The target is the thiamine biosynthesis protein ThiS from Actinomycetota.

Target sequence: MPVVRLHGPLRKLAGGGEHRLDGATVVDLLGALERARPAVAGWILDERGHVRRHLNVFVAGDYAEEDTPVADGDRVDVLQSISGGD

Starting nanobody, numbered sequentially along the chain: QVQLQESGGGLVQAGGSLRLTCALSERISSNSLVGWFRQPPGKEREFVASLVWGDGTPHYTDSVKGRFTISRDNAENTLYLQMNSLKTEDTAVYYCAAVVRVDSRKRIQNVYWGQGTQVTVSS

Predicted starting complex, target first:
């Protein structure tokens, strides 16, 4: 399974920094995260199901778009540009 | 186009320190994400640290918290990574990266990478 790594405010809101979830693409995987962790629902994907513009996603250390395929064992880092504390 | 040039890598004993420098060839917007990634031998590249250029608030992967400090110097147009208390598992090629927003209202950005600098920590 891919591993989603959250940082900063999303990490606190989701109750943890690492989440093992199934998903064929970045957006599918992050949708699964929102369903598994309702507290982050709407904070990652917008109302139309797209990854929010201030989020920067890296798959296996490379910058990724929301439709980028995700393989088993991939590390997916979600980085955000939000002022304010951890 | 923004070019990124890393320097400061080398061979160091465990417990030692190194300071990595990433020179940016031109100014970038204040909402740009910048950071460091590393690729250990035989492993995929992994996130180390990041900040937003204008904000300066840093984020770190758990394994480097308290040991590494990311910072930038706007006047020198330079990103730094101060690495203290180095461990053998910190051995990797370190890359700096910049995600430069083209349009703040749309998800449009340019992504730039440096060529990498080798850090080797001997026991």
């Amino acid at each position: 399974m891919p591993v989603v790594r959250l940082h900063g405010p999303l990490r606190k809101l989701a109750g943890g920094g690492e989440h093992r979830l199934d998903g064929a693409t970045v957006v599918d995987l992050l949708g699964a995260l929102e369903r598994a962790r309702p507290a982050v629902a709407g904070w990652i994907l917008d109302e139309r199901g797209h990854v929010r513009r201030h989020l920067n996603v890296f798959v296996a250390g490379d910058y990724a778009e929301e439709d980028t395929p995700v393989a088993d064992g991939d590390r997916v880092d979600v980085l955000q540009s939000i002022s304010g504390g951890d | 186009q923004v070019q990124l040039q890393e320097s400061g890598g080398g061979l160091v004993q465990a417990g030692g320190s190194l300071r990595l420098t990433c020179a940016l060839s031109e100014r970038i917007s204040s909402n740009s994400l910048v950071g460091w990634f590393r690729q250990p031998p035989g492993k995929e590249r992994e996130f180390v640290a990041s900040l937003v250029w204008g904000d300066g608030t840093p984020h770190y992967t758990d394994s480097v918290k308290g040991r590494f400090t990311i910072s930038r110097d706007n006047a020198e147009n330079t990103l730094y990574l101060q690495m203290n208390s180095l461990k053998t598992e910190d051995t990797a090629v370190y890359y700096c990266a910049a995600v430069v927003r083209v349009d703040s209202r749309k998800r449009i950005q340019n992504v730039y990478w440096g060529q990498g600098t080798q850090v080797t920590v001997s026991s």

All structures and outcomes here come from a structural model, so they are plausible predictions that no experiment has checked.

## Round 1: Positions 101 and 111

In the binder's CDR3, R101 hydrogen-bonds to the backbone of target R53, and V111 packs against target Y63. What does R101->K + V111->I do to the starting design, our first template?

Predicted affinity falls sharply, and the model finds no reliable placement for the binder. Lysine offers fewer hydrogen-bonding options than arginine, and isoleucine adds bulk, but this round cannot separate their effects.

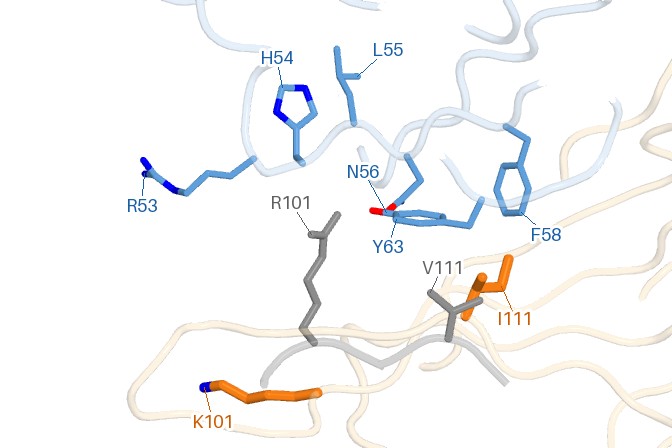
R101->K + V111->I laid onto the template's pose near target R53 and Y63, with old side chains gray, new ones orange and target residues blue. In every panel, a dashed line is a polar contact in that particular model; the discussion ignores those that don't recur across predictions.

## Round 2: Position 55

Binder D55, in CDR2, rests against target S83. How does the charge reversal D55->K fare?

It is inferior by the score, so the template stays. The lysine only grazes target D86 and forms no salt bridge. Its long, flexible side chain may give up the contact with S83 for little in return.

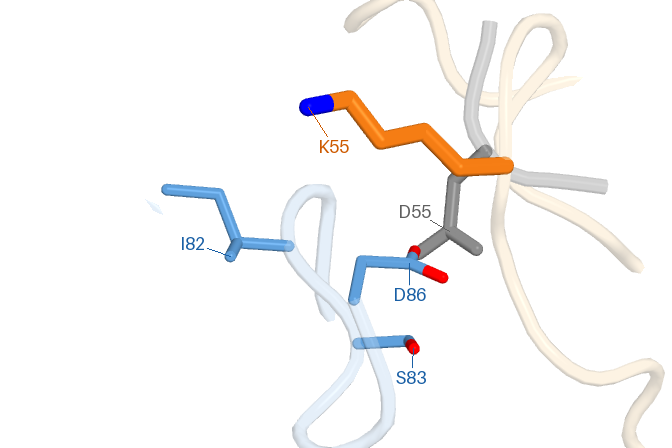
D55->K beside target I82, S83 and D86.

## Round 3: Position 111

Binder V111 lies against the ring of target Y63. What follows from V111->M?

The substitution is expected to reduce affinity greatly and is dropped. With no dependable pose, there are no new contacts to examine. Methionine is longer and more flexible than valine, and may sit poorly where a compact, branched side chain meets the ring.

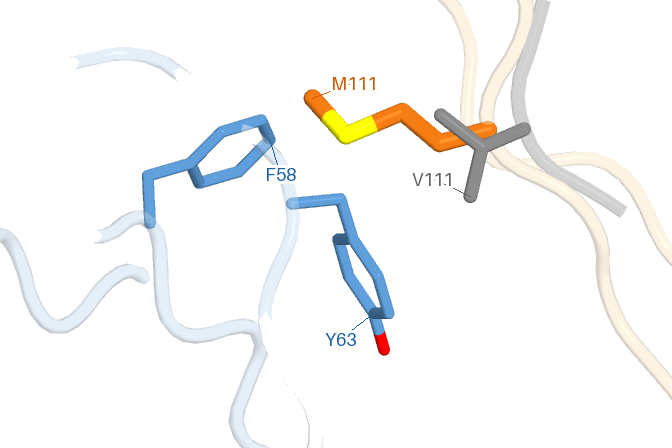
V111->M laid onto the template's pose near target F58 and Y63.

## Round 4: Position 109

Binder Q109, in CDR3, both hydrogen-bonds to target Y63 and packs against it. What is the effect of Q109->K?

Predicted affinity rises sharply, and this design becomes the template. K109 hydrogen-bonds to target N56 and to the backbone of target R53 and L55. Lysine's long reach and charged hydrogen-bond donor probably suit this cluster of acceptors. Elsewhere, binder R107 gives up its bond to the L55 backbone, while binder V52 gains contact with target I82.

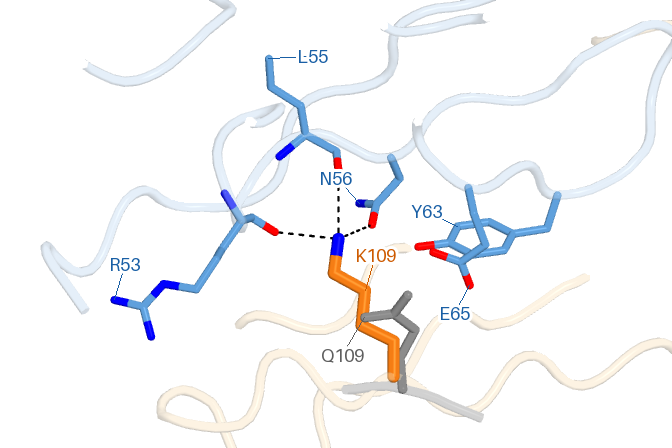
Q109->K among target R53, L55, N56, Y63 and E65.

## Round 5: Position 31

Binder N31, in CDR1, only brushes target S81. How does the model respond to N31->D?

Predicted affinity is essentially unchanged, and the template keeps N31. Aspartate brushes S81 just as lightly, so the added charge seems to find no partner. A backbone hydrogen bond between binder R45 and target G61 disappears without an evident cost.

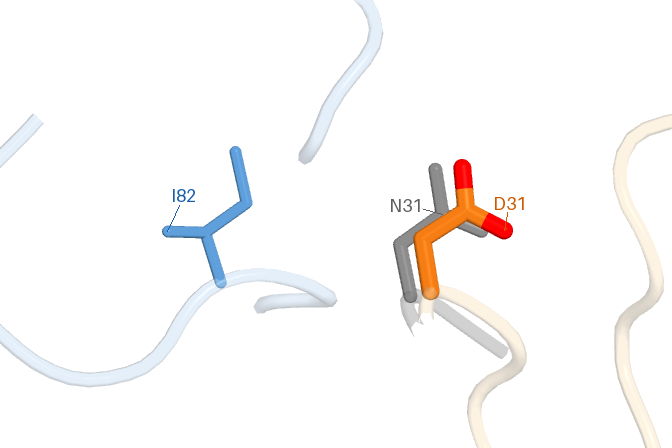
N31->D near target I82.

## Round 6: Positions 55 and 106

In the current template, binder D55 makes only faint contact with target I82, and binder K106, in CDR3, has no consistent partner. What comes of D55->T + K106->S?

The pair is superior by the score, and both substitutions are carried forward. T55 lightly touches target S83, and S106 lightly touches target R53. The clearer changes are elsewhere: binder R101 and R107 gain salt bridges to target D86 and E66, respectively, and the backbone of binder R105 bonds to R53. Trading two little-used charges for small polar groups may help the loops settle, though neither substitution can be credited alone.

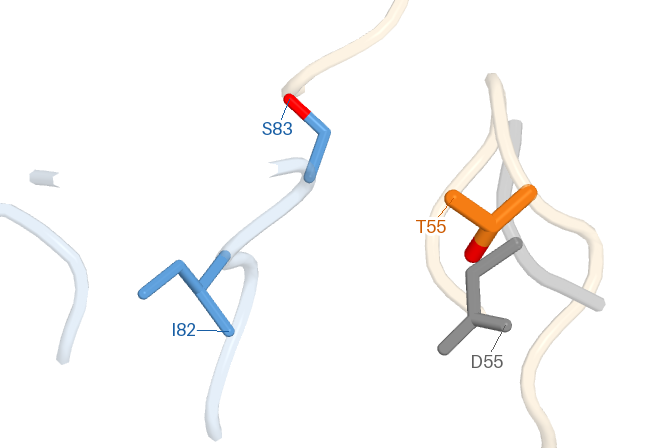
D55->T, one substitution of the pair, beside target I82 and S83.

## Round 7: Position 109

Binder K109 bonds to target N56 and to the backbone of target R53 and L55. Where does K109->S leave the design?

It is far inferior by the score, and lysine stays. Serine just skims target N56 and Y63, apparently too short to reach the acceptors that lysine used. Other contacts go too: binder H59 with target H7, binder V99 with N56, and the salt bridge from binder R101 to target D86.

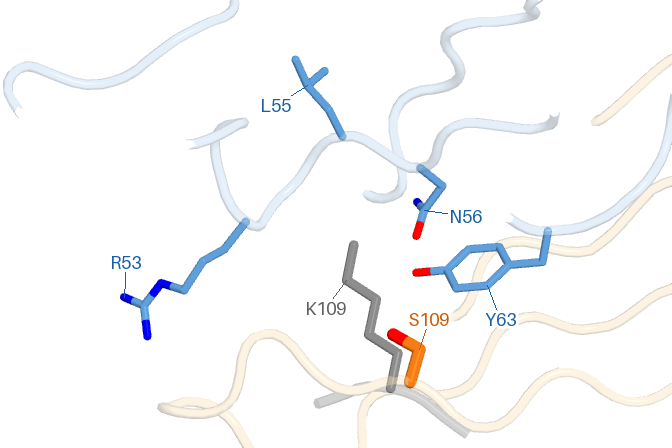
K109->S with target R53, L55, N56 and Y63.

## Round 8: Position 99

Binder V99, in CDR3, nestles against target N56, F58 and Y63. What happens with V99->I?

A large fall in predicted affinity results, so the template is retained. Of those partners, isoleucine keeps only F58. In the binder's framework, F37 loses contact with target G61, while E44 gains contact with target A60. The site appears to fit valine so closely that one extra carbon shifts the surrounding surfaces.

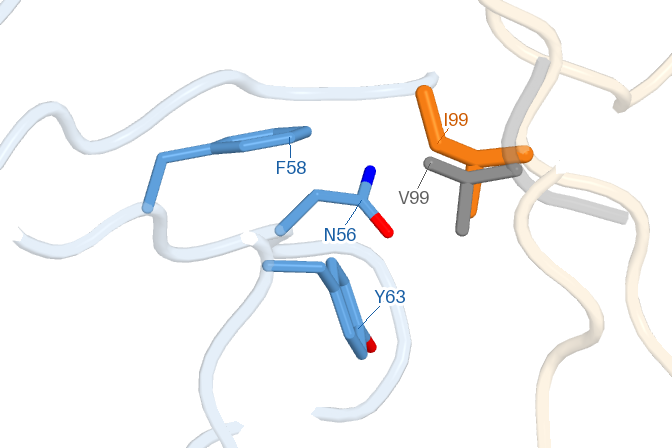
V99->I against target N56, F58 and Y63.

## Round 9: Position 109

The template's K109 ties CDR3 to target R53, L55 and N56 through hydrogen bonds. How does K109->L compare?

Leucine is expected to reduce affinity greatly and is not kept. The model cannot settle on a pose. A hydrocarbon side chain cannot donate hydrogen bonds, so, taken with serine, this suggests that the position needs both length and a donor at the tip.

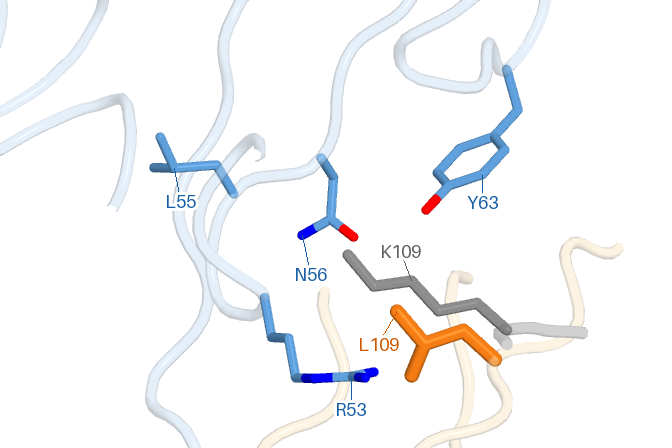
K109->L with target R53, L55, N56 and Y63.

## Round 10: Positions 50 and 99

Binder S50, in CDR2, is in marginal contact with target L79, while binder V99 meets target N56, F58 and Y63. What does S50->N + V99->T bring?

By the score, the pair is far inferior, and the template stands. No trustworthy complex emerges. Threonine keeps valine's shape but brings a hydroxyl to a largely aromatic patch, and asparagine could crowd L79. Either or both may be responsible.

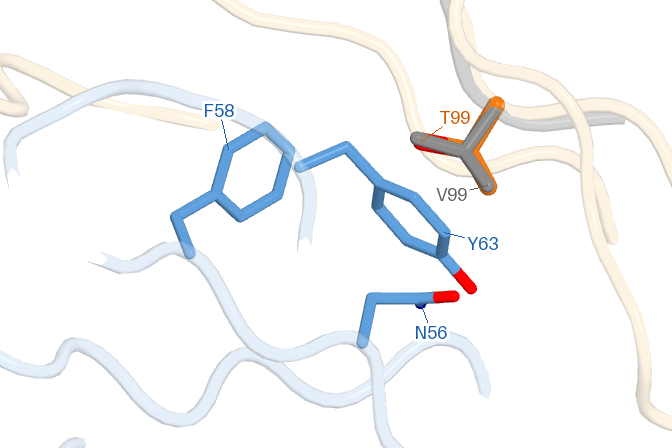
V99->T, one substitution of the pair, laid onto the template's pose near target N56, F58 and Y63.

## Round 11: Position 105

Binder R105, in CDR3, hydrogen-bonds through its backbone to target R53. What does the charge reversal R105->D do?

The two designs are about level by the score, and R105 remains. Aspartate makes only glancing contact with R53, despite their opposite charges. Binder R107 swaps its salt bridge with target E66 for one with target D46. The charge at 105 seems to matter little.

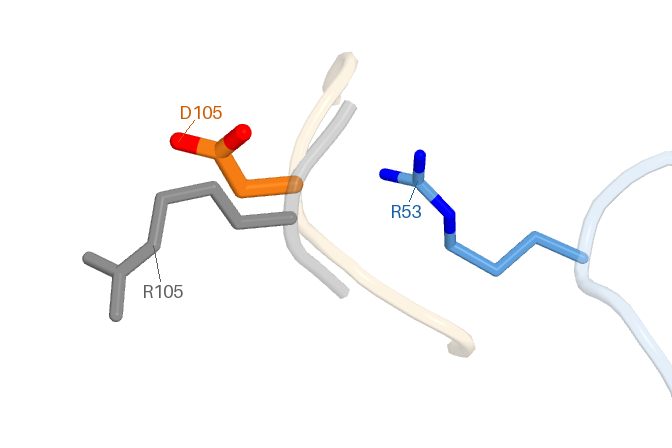
R105->D next to target R53.

## Round 12: Position 104

Binder S104, in CDR3, sits at the fringe of target R53. What is the result of S104->I?

Predicted affinity holds about steady, so the template is unchanged. The backbone of I104 bonds to R53, while binder V99 loses contact with target N56. The new bond does not use the isoleucine side chain, which appears to have nothing to pack against.

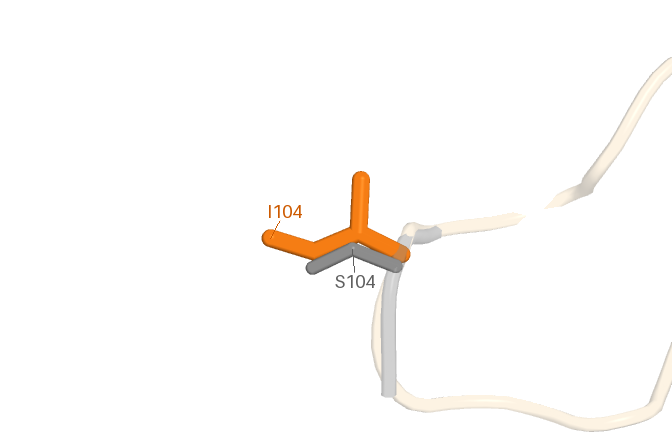
S104->I, with no target residue close enough to be drawn.

## Round 13: Position 52

Binder V52, in CDR2, leans on target S81. How does V52->T turn out?

This substitution is expected to enhance affinity and enters the template. T52 packs against target S81 and I82 and hydrogen-bonds to the I82 backbone. Binder L33 also gains contact with target F58. Threonine probably succeeds by preserving valine's shape while placing a hydroxyl beside an available backbone group.

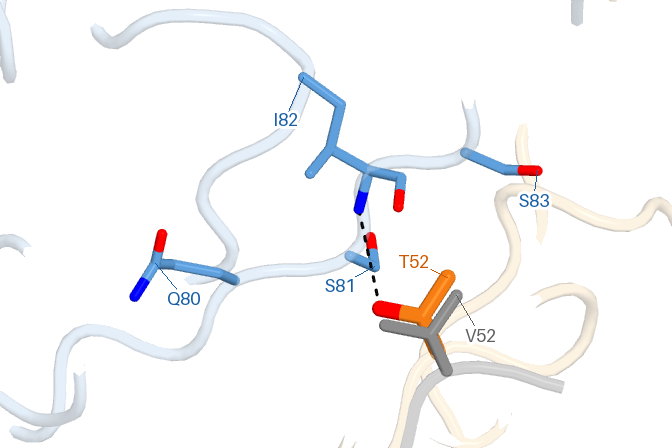
V52->T alongside target Q80, S81, I82 and S83.

## Round 14: Position 107

Binder R107, in CDR3, now forms salt bridges with target D46 and E66, bonds to the backbone of target V51, and lies against target H50 and the like-charged R53. What follows from R107->H?

Predicted affinity hardly moves, and arginine stays. Histidine retains only the packing against R53. The lost contacts do not explain so even a result. Relief of repulsion from R53 may offset them, or the salt bridges may contribute little.

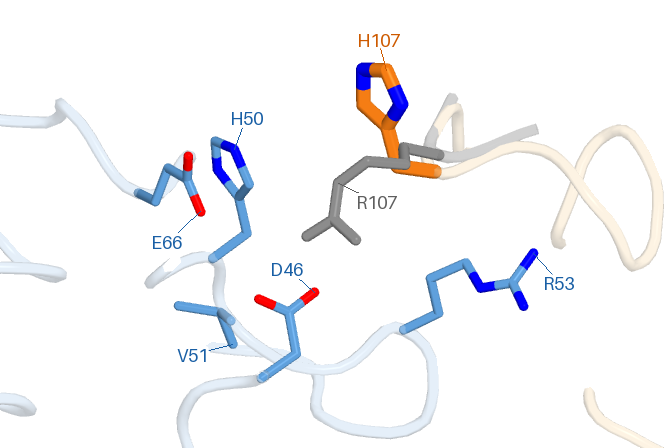
R107->H among target D46, H50, V51, R53 and E66.

## Round 15: Positions 104 and 111

In this template, the backbone of binder S104 bonds to target R53, and binder V111 contacts target Y63. How does S104->T + V111->I perform?

The pair is comparable by the score and is not adopted. T104 keeps the backbone bond, I111 reaches target F58 as well as Y63, and binder K109 gains contact with Y63. Isoleucine seems tolerable here, which points toward R101->K as the problem in round 1, although the template has changed since then.

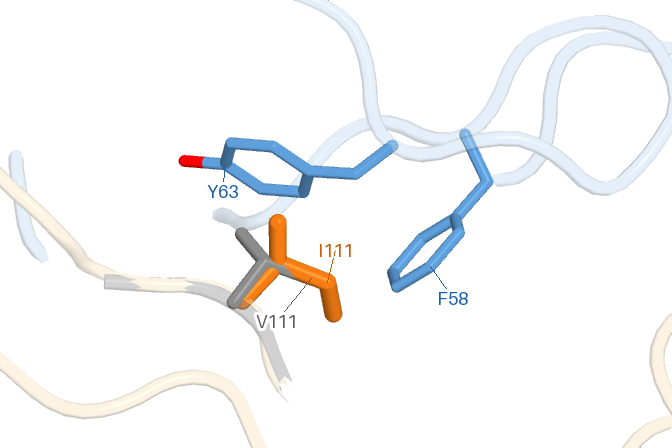
V111->I, one substitution of the pair, against target F58 and Y63.

## Round 16: Positions 52 and 99

Binder T52 contacts target S81 and I82 and bonds to the I82 backbone, while binder V99 rests on target F58 and Y63. What does T52->L + V99->N produce?

Predicted affinity drops steeply, and both substitutions are discarded. The binder's position can no longer be predicted reliably. Leucine removes the hydroxyl at 52, and asparagine puts a polar amide against aromatic rings. Both are plausible costs, but their shares are unknown.

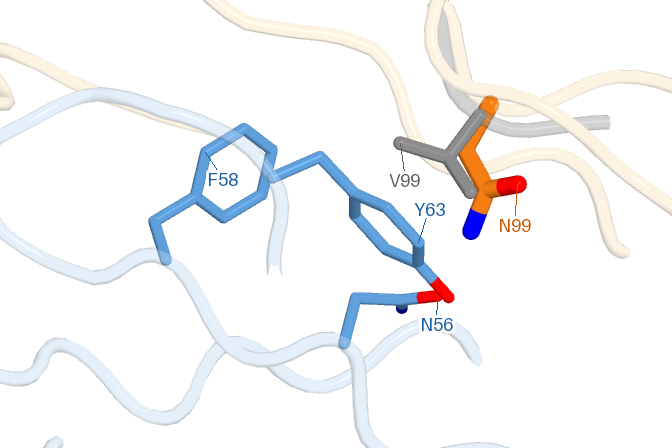
V99->N, one substitution of the pair, laid onto the template's pose near target N56, F58 and Y63.

## What the predictions favor

The best design is the template from round 13, carrying V52->T + D55->T + K106->S + Q109->K. It is far superior to the start by the score, and its interface is modelled with confidence.

Final sequence: QVQLQESGGGLVQAGGSLRLTCALSERISSNSLVGWFRQPPGKEREFVASLTWGTGTPHYTDSVKGRFTISRDNAENTLYLQMNSLKTEDTAVYYCAAVVRVDSRSRIKNVYWGQGTQVTVSS

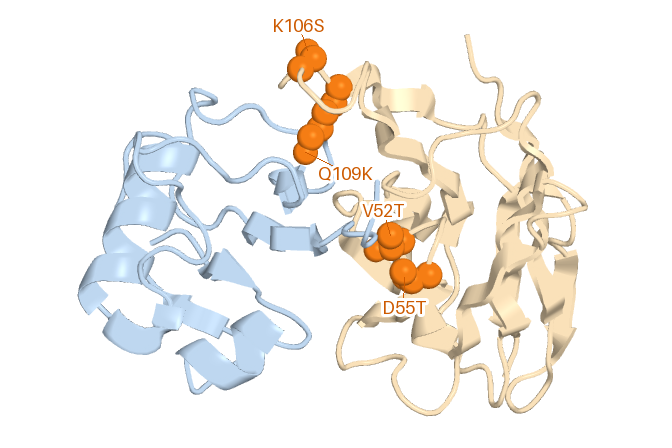
The whole final complex, with the target pale blue, the binder pale orange and side chains that differ from the start shown as orange spheres.

The predictions favor a binder that supplies hydrogen bonds to the target's exposed backbone. The clearest case is a long, positively charged donor at binder 109, where lysine reaches target R53, L55 and N56. At binder 52, threonine suits target S81 and I82. Arginine is worth keeping at binder 101, where it bonds to the backbone of R53 and S81, although it was never changed alone. Small neutral residues at binder 55 and 106 are favored as a pair.

Target F58 and Y63 appear to want compact hydrophobic partners: valine at binder 99, and valine or perhaps isoleucine at 111. Binder L33, F37, F47 and W113 add packing across target F58, L79 and nearby residues. Binder R45, E46 and D62 form salt bridges with target D62, R75 and R11, respectively. These supporting positions were not varied. Binder 31, 104, 105 and 107 accepted the substitutions tried with little predicted effect.

The predictions argue against a short or nonpolar residue at binder 109, methionine at 111, lysine at 55 and extra bulk at 99. Polar residues at 99 are also suspect, though they were tried only alongside other substitutions.